# A nanobody against a bacterial ATPase: reading the interface edit by edit

The target is an ATPase from Microbacteriaceae, and the binder is a nanobody of 112 residues.

Target sequence: MLEDLVVTSTVEIDASAERVWAVVTDPEAAREYLFGTNLDADWTVGGALRWSGEWQGRPYEDHGTVLEIDPPRRLVHTHFSPRRTSGLEPDDHHTLTWTLEGSSDGPTTLSLSQDNNATPESAAHAKGVWDSLVAKVKEIAERA

Starting binder sequence, the first parent sequence: EVQLVESGGGLVQAGGSLRLSCVASGITVDDRSMAWYRQPPGNERDWVATIMRPWTFYADSVKGRFTVSRDNAKNTLYLQMNSLEPEDTATYYCWDDDSNIWGQGTLVTVSS

In silico complex, binder last:
């Protein structure tokens, strides 16, 4: 079982941590940085996260739980897709960790980490996706 | 049984284009997370591009030049490679994330 491969995507954002946090936790902004996926989130410890959408008439839905939340610095949550068959157990999941570091007036360093990547290739694939996601968060946060 | 079969590789001059195909069986490509990797001669396998439902993601070295897509009716994943450079010379592999299955690869050689 390959559970300790962690990937991290990092970006420097010319905005305050409070602004970046607002983007990360805003469902409307999330639809944009999640590439059209809808986020329904209960931003409390133990709160449910649901990612959902439709592609070519077919719905998809992923689930997660908030494990830690410390605005505006740290968010830890799980993520799993019922359609995963990557050799992990049926209830296997990833833990994603968001950290925002920097002064109160910016810039902010945003990092997003994902654990439990089954192979180095799966890890590289995931990092490519998360690099694009954090780049989109940066784009949104740097708008006026 | 999942099988992925790449084709479309060959010799091309720098600046040229090729389209690679990856025909899948045992899975349906339309809603899977799939990727292209390449292995340059004497080097490790590098991630090139990912397709995940309607979204596509690219390594910086190929962004703007390569496009990944799929044709659900043919159960086929494509990699359109434009503005090829000698550094793109590699064996290209199709990969399915969920099954962790690879194709056998197709060689692309870009001559200067």
């Amino acid at each position: 079982m390959l559970e300790d491969l962690v990937v991290t995507s990092t970006v420097e954002i010319d905005a305050s941590a409070e602004r970046v946090w607002a983007v990360v936790t805003d469902p409307e902004a999330a639809r944009e940085y999640l590439f059209g996926t809808n986020l329904d989130a209960d931003w409390t410890v133990g709160g449910a996260l649901r990612w959902s959408g439709e592609w070519q008439g077919r719905p998809y839905e992923d689930h997660g739980t908030v494990l830690e939340i410390d605005p505006p610095r740290r968010l830890v949550h799980t993520h799993f897709s019922p359609r995963r068959t990557s050799g992990l157990e049926p209830d296997d999941h990833h833990t994603l960790t968001w950290t925002l570091e920097g002064s109160s007036d910016g810039p902010t360093t945003l990092s997003l980490s994902q654990d439990n990547n089954a192979t180095p290739e799966s890890a590289a694939h995931a990092k490519g996706v998360w690099d694009s996601l954090v780049a989109k968060v940066k784009e949104i946060a740097e708008r006026a | 049984e999942v099988q992925l079969v790449e084709s479309g590789g060959g010799l091309v001059q720098a600046g040229g284009s090729l389209r690679l195909s990856c025909v899948a069986s045992g899975i349906t490509v339309d809603d899977r997370s799939m990727a292209w990797y390449r292995q340059p001669p004497g080097n490790e396998r590098d991630w090139v591009a990912t397709i995940m439902r309607p979204w596509t993601f690219y390594a910086d070295s190929v962004k703007g030049r390569f496009t990944v897509s799929r044709d659900n009716a043919k159960n086929t994943l494509y990699l359109q490679m434009n503005s090829l450079e000698p550094e793109d010379t590699a064996t290209y592999y199709c990969w399915d994330d969920d099954s962790n299955i690879w194709g056998q690869g197709t060689l692309v050689t870009v001559s200067s």

Every structure and every binding outcome here is a prediction computed from modeled complexes of the two proteins, not a measurement. Residues are numbered sequentially along each chain, not by an antibody scheme.

## All three binding loops

The first candidate carries four edits: D30W and S33Y in CDR1, F57M in CDR2, and W95Q in CDR3. It ranks far lower than the parent sequence, which stays in place. In the parent, binder Asp30 forms a salt bridge with target Arg58, Ser33 hydrogen-bonds to target His125, Phe57 lies against target Phe35, Val129 and Ser132, and Trp95 covers target Ser122 and His125. With the edits, the model finds no reliable placement for the binder, so there are no new contacts to compare. Replacing aromatic Trp95 with polar glutamine may cost contact surface, but four edits arrive together and none can be singled out.

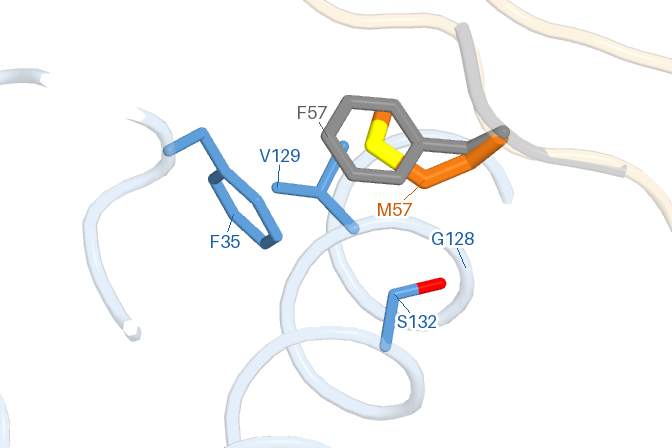
Close-up of F57M, with the variant laid onto the earlier design's pose (old side chain gray, new one orange, target residues blue), near target Phe35, Gly128, Val129 and Ser132. In every panel, a dashed line is a polar contact in that particular model; only those that persist from model to model count as bonds in the text.

## CDR2 and the neighboring CDR1 loop

The next candidate has a single edit in CDR2, W55Y. It ranks about level with the parent sequence and is not carried forward. Binder Trp55 hydrogen-bonds through its side chain to the backbone of target Phe35 and rests against that residue. Tyr55 does the same and also reaches the backbone of target Gly36. Elsewhere, binder Asp30 loses its salt bridge with target Arg58, and Asp31 loses the one with target Arg83. The extra hydrogen bond and the lost charge pairs may roughly cancel.

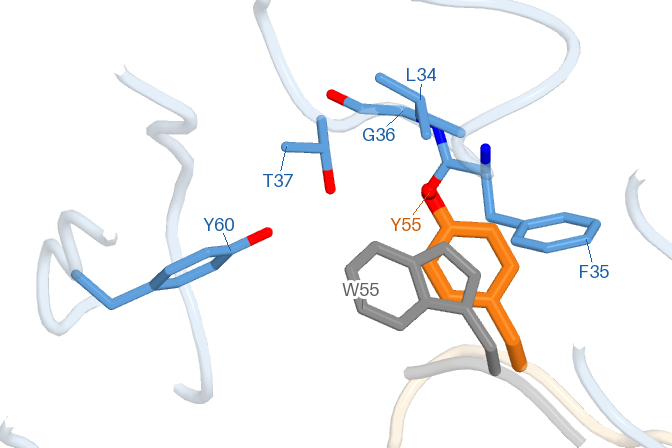
Close-up of W55Y, with target Leu34, Phe35, Gly36, Thr37 and Tyr60.

Another candidate combines R32V in CDR1 with F57M in CDR2. It too is predicted to bind about as well as the parent sequence, which remains unchanged. Binder Arg32 has only a marginal contact with target Thr85, and Val32 has an equally marginal one with Arg84. Met57 still covers Phe35, Val129 and Ser132, plausibly because methionine, like phenylalanine, is large and nonpolar. The binder does shift, however. Ile51 now meets target Trp55, Arg53 hydrogen-bonds to target Ser81 and Pro54 touches target Tyr60, while Ser33 loses its bond to His125 and Tyr37 loses its contacts with target Glu121.

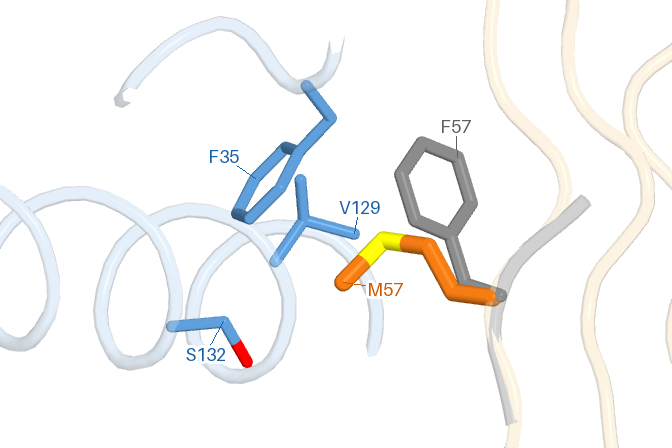
Close-up of F57M, with the old binder laid onto the new pose, near target Phe35, Val129 and Ser132.

The same two loops change again in a candidate with R32D in CDR1 and P54E in CDR2. It ranks far higher, and both edits enter the parent sequence. Asp32 has no lasting contact with the target, and Glu54 lies against target Trp55 just as Pro54 did. Arg53 changes more: its side chain now hydrogen-bonds to the backbone of target Phe35, and it no longer sits close to the like charge of target Arg83. Asp31 loses its salt bridge with Arg83, and Ser33 its bond to His125. Exchanging a positive charge for two negative ones may suit a surface that presents Arg58, Arg83 and Arg84, though the two edits are not separated.

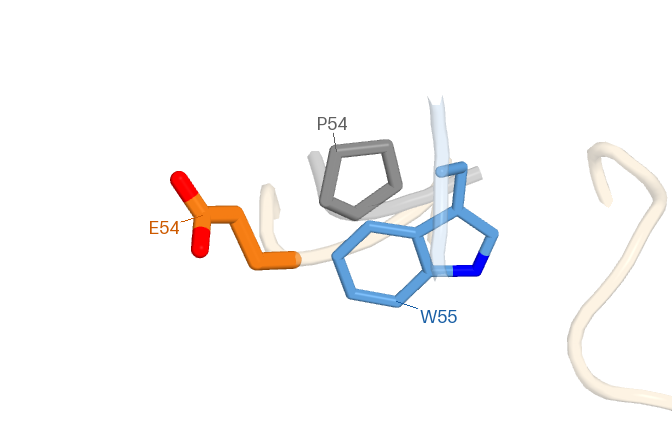
Close-up of P54E, with target Trp55.

## The CDR1 acid and the CDR2 tip

One candidate pairs D31N in CDR1 with S99A in CDR3. It ranks lower, so neither edit is kept. Binder Asp31 holds a salt bridge with target Arg58, whereas Asn31 only grazes Arg58 and target Trp55. Ser99 has a marginal contact with target Thr85, and Ala99 has none that lasts. The likeliest cost is at position 31, where neutral asparagine gives up the charge pair and gains little in return.

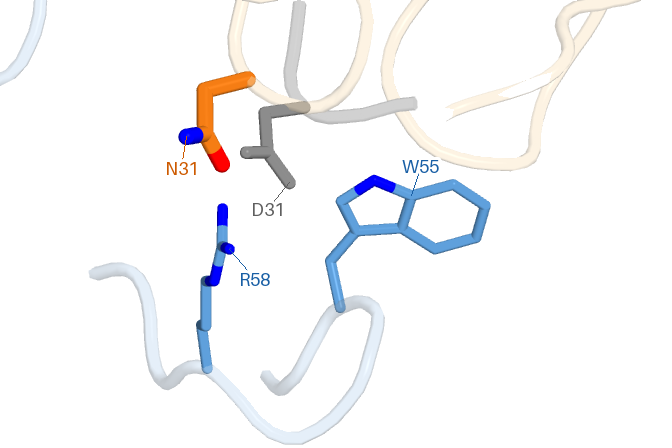
Close-up of D31N, with target Trp55 and Arg58.

W55Y now returns as a lone edit on the updated parent sequence. This time it is predicted to bind better, and Tyr55 is carried forward. Binder Trp55 both hydrogen-bonds to the backbone of target Phe35 and rests against it; Tyr55 keeps only the second contact. The contacts therefore do not explain the gain. Since the same edit makes no clear difference in the earlier parent, its value appears to depend on the surrounding sequence.

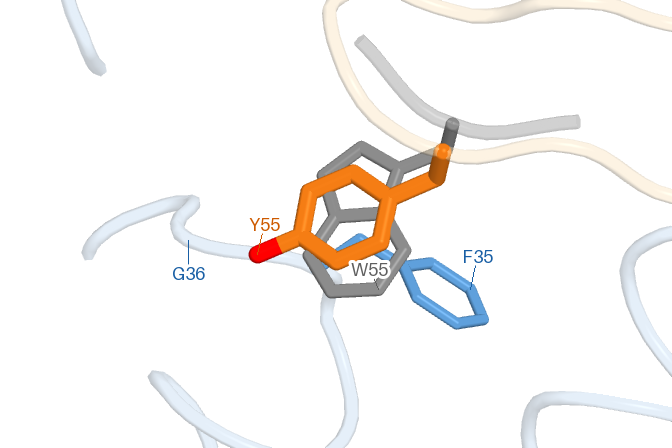
Close-up of W55Y, with target Phe35 and Gly36.

A further single edit, R53Y, changes the neighboring CDR2 position. The candidate ranks far lower, and Arg53 stays. Arginine hydrogen-bonds to the backbone of target Phe35 and lies over target Trp55 and Tyr60. Tyrosine keeps the contact with those two aromatic residues and bonds to target Arg83 instead, while binder Asn72 gains a hydrogen bond to target Gln56. The bond to Phe35 is gone, as is the contact between binder Met52 and Phe35. Tyrosine's lack of arginine's positive charge and long, flexible chain may be what hurts.

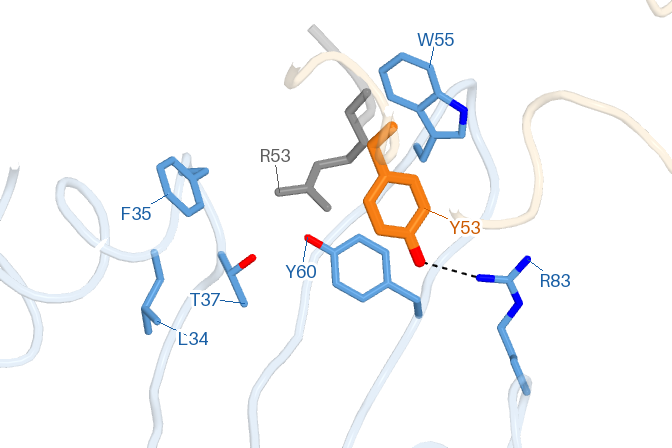
Close-up of R53Y, with target Leu34, Phe35, Thr37, Trp55, Tyr60 and Arg83.

## The CDR3 tip

In CDR3, a candidate joins D97Y with S99N. It ranks higher, and both edits join the parent sequence. Binder Asp97 makes a salt bridge with target Arg84; Tyr97 gives that up and instead lies against Arg84 and His125. Ser99 hydrogen-bonds through its backbone to target Thr85, a contact Asn99 lacks. Tyrosine's broad aromatic surface may more than repay the lost charge pair, but the edits are tested only together.

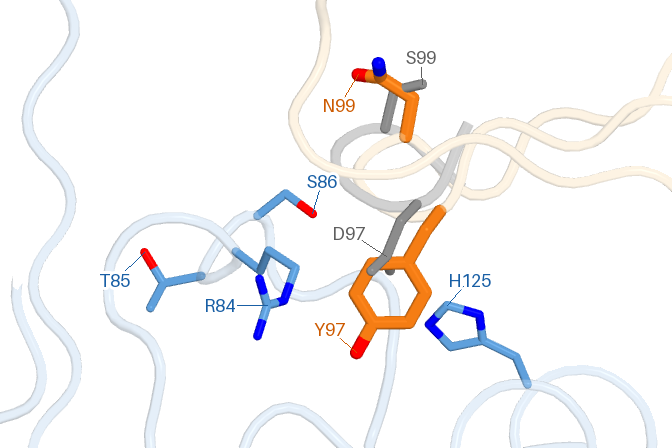
Close-up of D97Y and S99N, with target Arg84, Thr85, Ser86 and His125.

## CDR1 against the target's Trp55 and Arg58

Next come D30N in CDR1 and F57Y in CDR2. This candidate ranks far lower and is set aside. In the parent sequence, binder Asp30 makes backbone hydrogen bonds to target Trp55 and Arg58, touches Gln56 and forms a salt bridge with Arg58. Phe57 covers Phe35, Val129 and Ser132. The model gives the edited binder no dependable position, so the new contacts cannot be read. One possibility is that tyrosine's added hydroxyl sits poorly in the largely nonpolar spot around Phe35 and Val129, though D30N could equally matter.

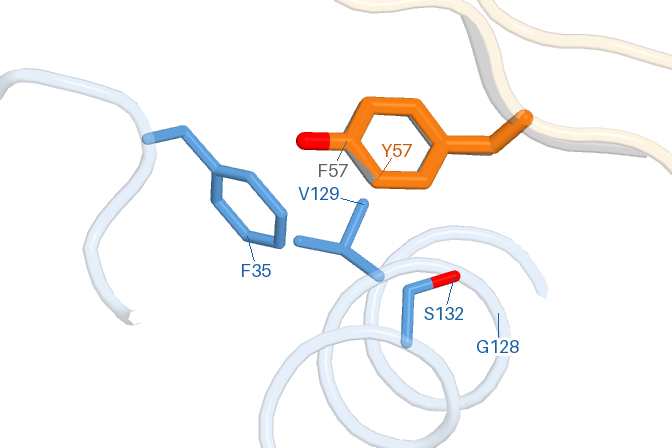
Close-up of F57Y, with the variant laid onto the earlier design's pose, near target Phe35, Gly128, Val129 and Ser132.

Four CDR1 edits then come together: D30G, D31L, S33T and M34L. The candidate is predicted to bind better, and all four are carried forward. Gly30 keeps the backbone hydrogen bond to target Trp55 but loses the salt bridge with Arg58. Leu31, where Asp31 made only marginal contact, now lies against target Gln56 and Arg58. Thr33 just reaches His125, Leu34 has no lasting contact, and binder Glu54 again meets target Trp55. Leucine's added nonpolar contact may offset the lost charge pair, but the share of each edit is unknown.

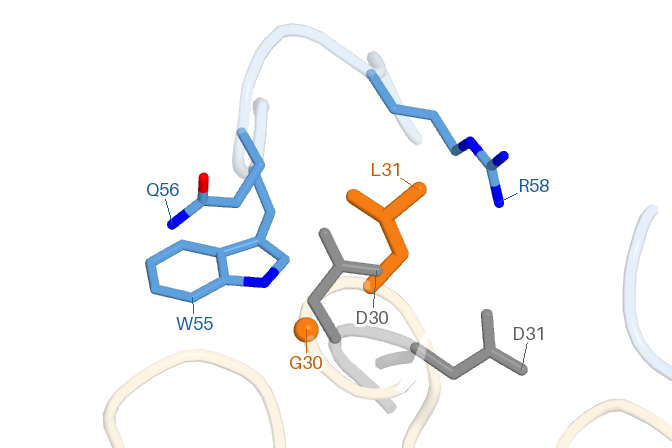
Close-up of D30G and D31L, with target Trp55, Gln56 and Arg58.

## CDR2 and CDR3 revisited

Y55W in CDR2 is joined by D98G in CDR3. The pair ranks lower, leaving the parent sequence as it is. Binder Trp55 regains the hydrogen bond to the backbone of target Phe35 and still rests against that residue. Asp98 touches target Arg84 and Thr85 only marginally, and Gly98 not at all steadily. These contacts do not account for the drop; the extra hydrogen bond evidently does not secure a better prediction.

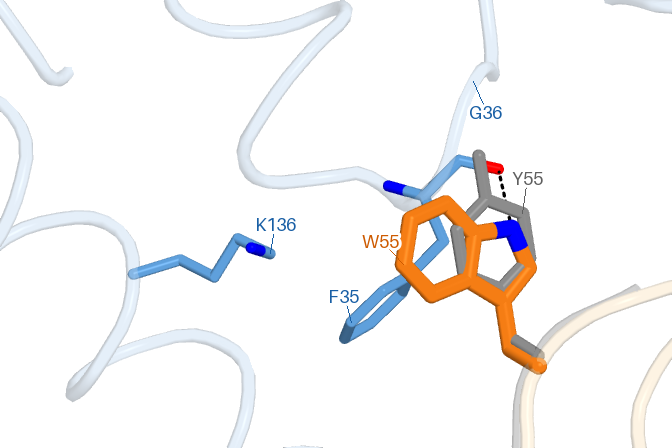
Close-up of Y55W, with target Phe35, Gly36 and Lys136.

L31D in CDR1 and Y97D in CDR3 form the following candidate. It ranks far lower, and Leu31 and Tyr97 remain. Asp31 touches target Arg58 and forms a salt bridge with it, Asp97 forms another with target Arg84, and Gly30 gains a backbone hydrogen bond to Gln56. What disappears is leucine's contact with Gln56 and tyrosine's with His125. The loss of nonpolar and aromatic surface may outweigh the new charge pairs.

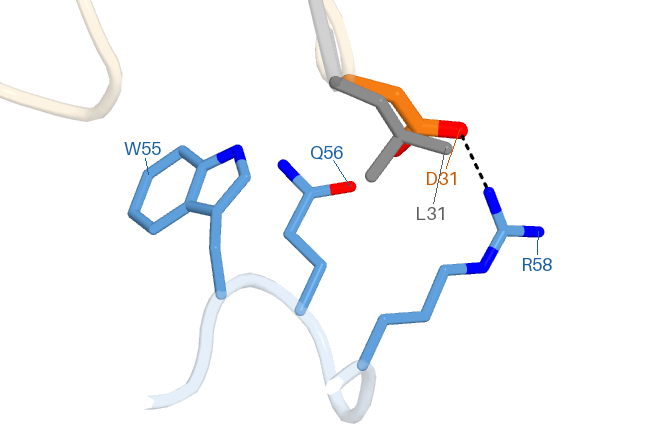
Close-up of L31D, with target Trp55, Gln56 and Arg58.

Two adjacent CDR2 edits, E54P and Y55W, restore the starting residues at those positions. The candidate ranks far lower and is not adopted. Pro54 still touches target Trp55, and binder Trp55 still touches target Phe35. Nearby, however, Met52 loses its contact with Phe35, and Arg53 loses its hydrogen bond to the Phe35 backbone. Removing glutamate's negative charge from this arginine-bearing surface may contribute, but the edits cannot be told apart.

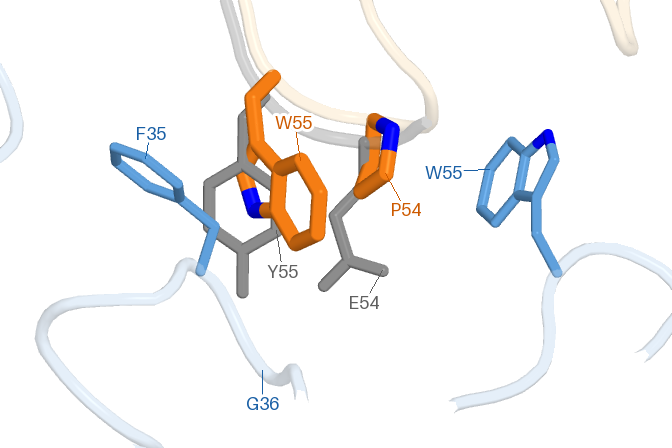
Close-up of Y55W and E54P, with target Phe35, Gly36 and Trp55.

CDR3 then takes Y97D and N100E. This candidate ranks lower, and the parent sequence holds. Tyr97 rests against target His125, but Asp97 finds no steady partner. Glu100 comes close to target Asp92, and binder Asp60 close to target Asp131, each a pairing of like charges. Tyr37 also loses its hydrogen bond to the Glu121 backbone, and Trp95 its contact with His125. Repulsion between negative charges is a plausible part of the cost.

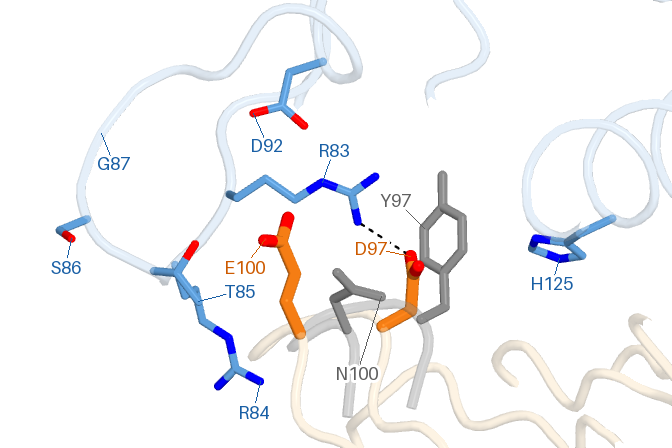
Close-up of Y97D and N100E, with target Arg83, Arg84, Thr85, Ser86, Gly87, Asp92 and His125.

## Across the whole binding surface

A broader candidate holds L31R, R53Q, Y55F and D98Y. It is predicted to bind worse, and none of the four is kept. Arg31 touches Gln56 and Arg58 as leucine did, and Phe55 still rests against target Phe35. Tyr98 gains much: a hydrogen bond to Arg83, contact with Arg83 and Arg84, and backbone pairing with Thr85 and Ser86. Arg53, by contrast, bonds to the Phe35 backbone and to Thr37 and covers Trp55 and Tyr60, while Gln53 keeps only Trp55 and a hydrogen bond to Tyr60. Glutamine's shorter, uncharged side chain may explain part of the drop.

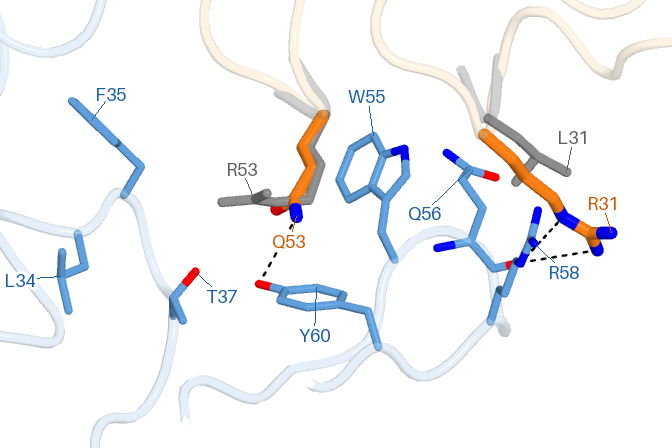
Close-up of R53Q and L31R, with target Leu34, Phe35, Thr37, Trp55, Gln56, Arg58 and Tyr60.

T50Q, R53S and F57P in CDR2 are combined with Y97W in CDR3. The result ranks far lower, and the parent sequence is retained. There, Thr50 hydrogen-bonds to His125 and rests against it, Arg53 holds Phe35, Thr37, Trp55 and Tyr60, Phe57 covers Phe35, Val129 and Ser132, and Tyr97 meets His125. The edited complex has no trustworthy arrangement to inspect. Serine and proline offer less side chain than arginine and phenylalanine, which may matter, but no single edit can be blamed.

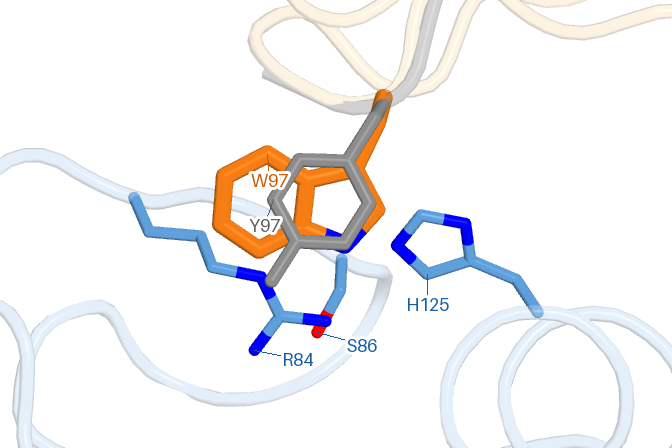
Close-up of Y97W, with the variant laid onto the earlier design's pose, near target Arg84, Ser86 and His125.

R53Y and F57Y make up another CDR2 candidate. It ranks far lower, and both original residues stay. Tyr53 keeps Trp55 and Tyr60 and bonds to Arg83, but gives up the bonds to Phe35 and Thr37. Tyr57 still covers Phe35, Val129 and Ser132. Leu31 moves from Gln56 toward target Trp55 and Arg83, and Tyr55 gains a bond to the Phe35 backbone. Gly30 loses its backbone bond to Trp55, and Arg45 its salt bridge with Glu121. Because R53Y alone also ranks far lower in an earlier parent, losing arginine is a likely contributor.

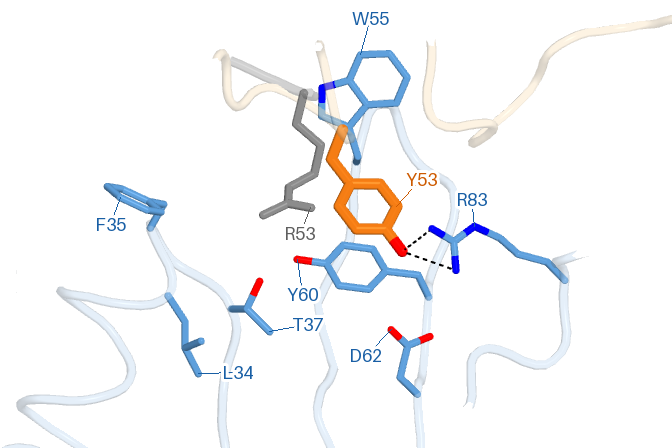
Close-up of R53Y, with target Leu34, Phe35, Thr37, Trp55, Tyr60, Asp62 and Arg83.

## The assembled interface

The best-ranked design is the parent sequence that has stood since the four CDR1 edits. It ranks far higher than the starting binder and differs from it by D30G, D31L, R32D, S33T, M34L, P54E, W55Y, D97Y and S99N.

Best-ranked binder sequence: EVQLVESGGGLVQAGGSLRLSCVASGITVGLDTLAWYRQPPGNERDWVATIMREYTFYADSVKGRFTVSRDNAKNTLYLQMNSLEPEDTATYYCWDYDNNIWGQGTLVTVSS

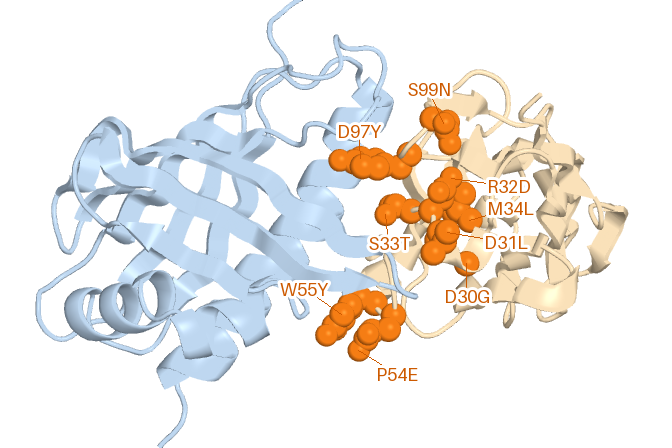
The whole final complex, with the target pale blue, the binder pale orange, and side chains that differ from the start shown as orange spheres.

## What this target wants from a binder

The predictions favor a CDR2 that grips target Phe35 and its surroundings. Position 53 has the clearest lesson: keep arginine, which reaches the Phe35 backbone, Thr37, Trp55 and Tyr60. Tyrosine alone ranks far lower, and glutamine and serine appear only in losing groups. Position 55 favors tyrosine, whose lone edit is neutral in one parent and helpful in another. Position 57 favors a large nonpolar side chain; phenylalanine is the safe choice, methionine is tolerated in one pair, and tyrosine and proline occur only in candidates that fall far behind. Glutamate at 54 looks favorable, though it is never tested alone.

In CDR1, glycine at 30 and leucine at 31 belong to a successful group, with leucine resting on Gln56 and Arg58. Asparagine, aspartate and arginine at 31 all occur in lower-ranked candidates, but always with other edits. In CDR3, the predictions favor aromatic residues facing His125: tyrosine at 97 and tryptophan at 95. Returning 97 to aspartate accompanies a drop both times, and extra negative charge near Asp92 is best avoided.

Framework residues Tyr37, Arg45, Trp47 and Trp102 also contact the target's helices, around Glu121, Ala124, His125 and Gly128. They are never edited, so preserving them is a precaution rather than a tested rule. Finally, new hydrogen bonds or salt bridges are not enough by themselves: several candidates gain them and still rank lower, often while losing established contacts.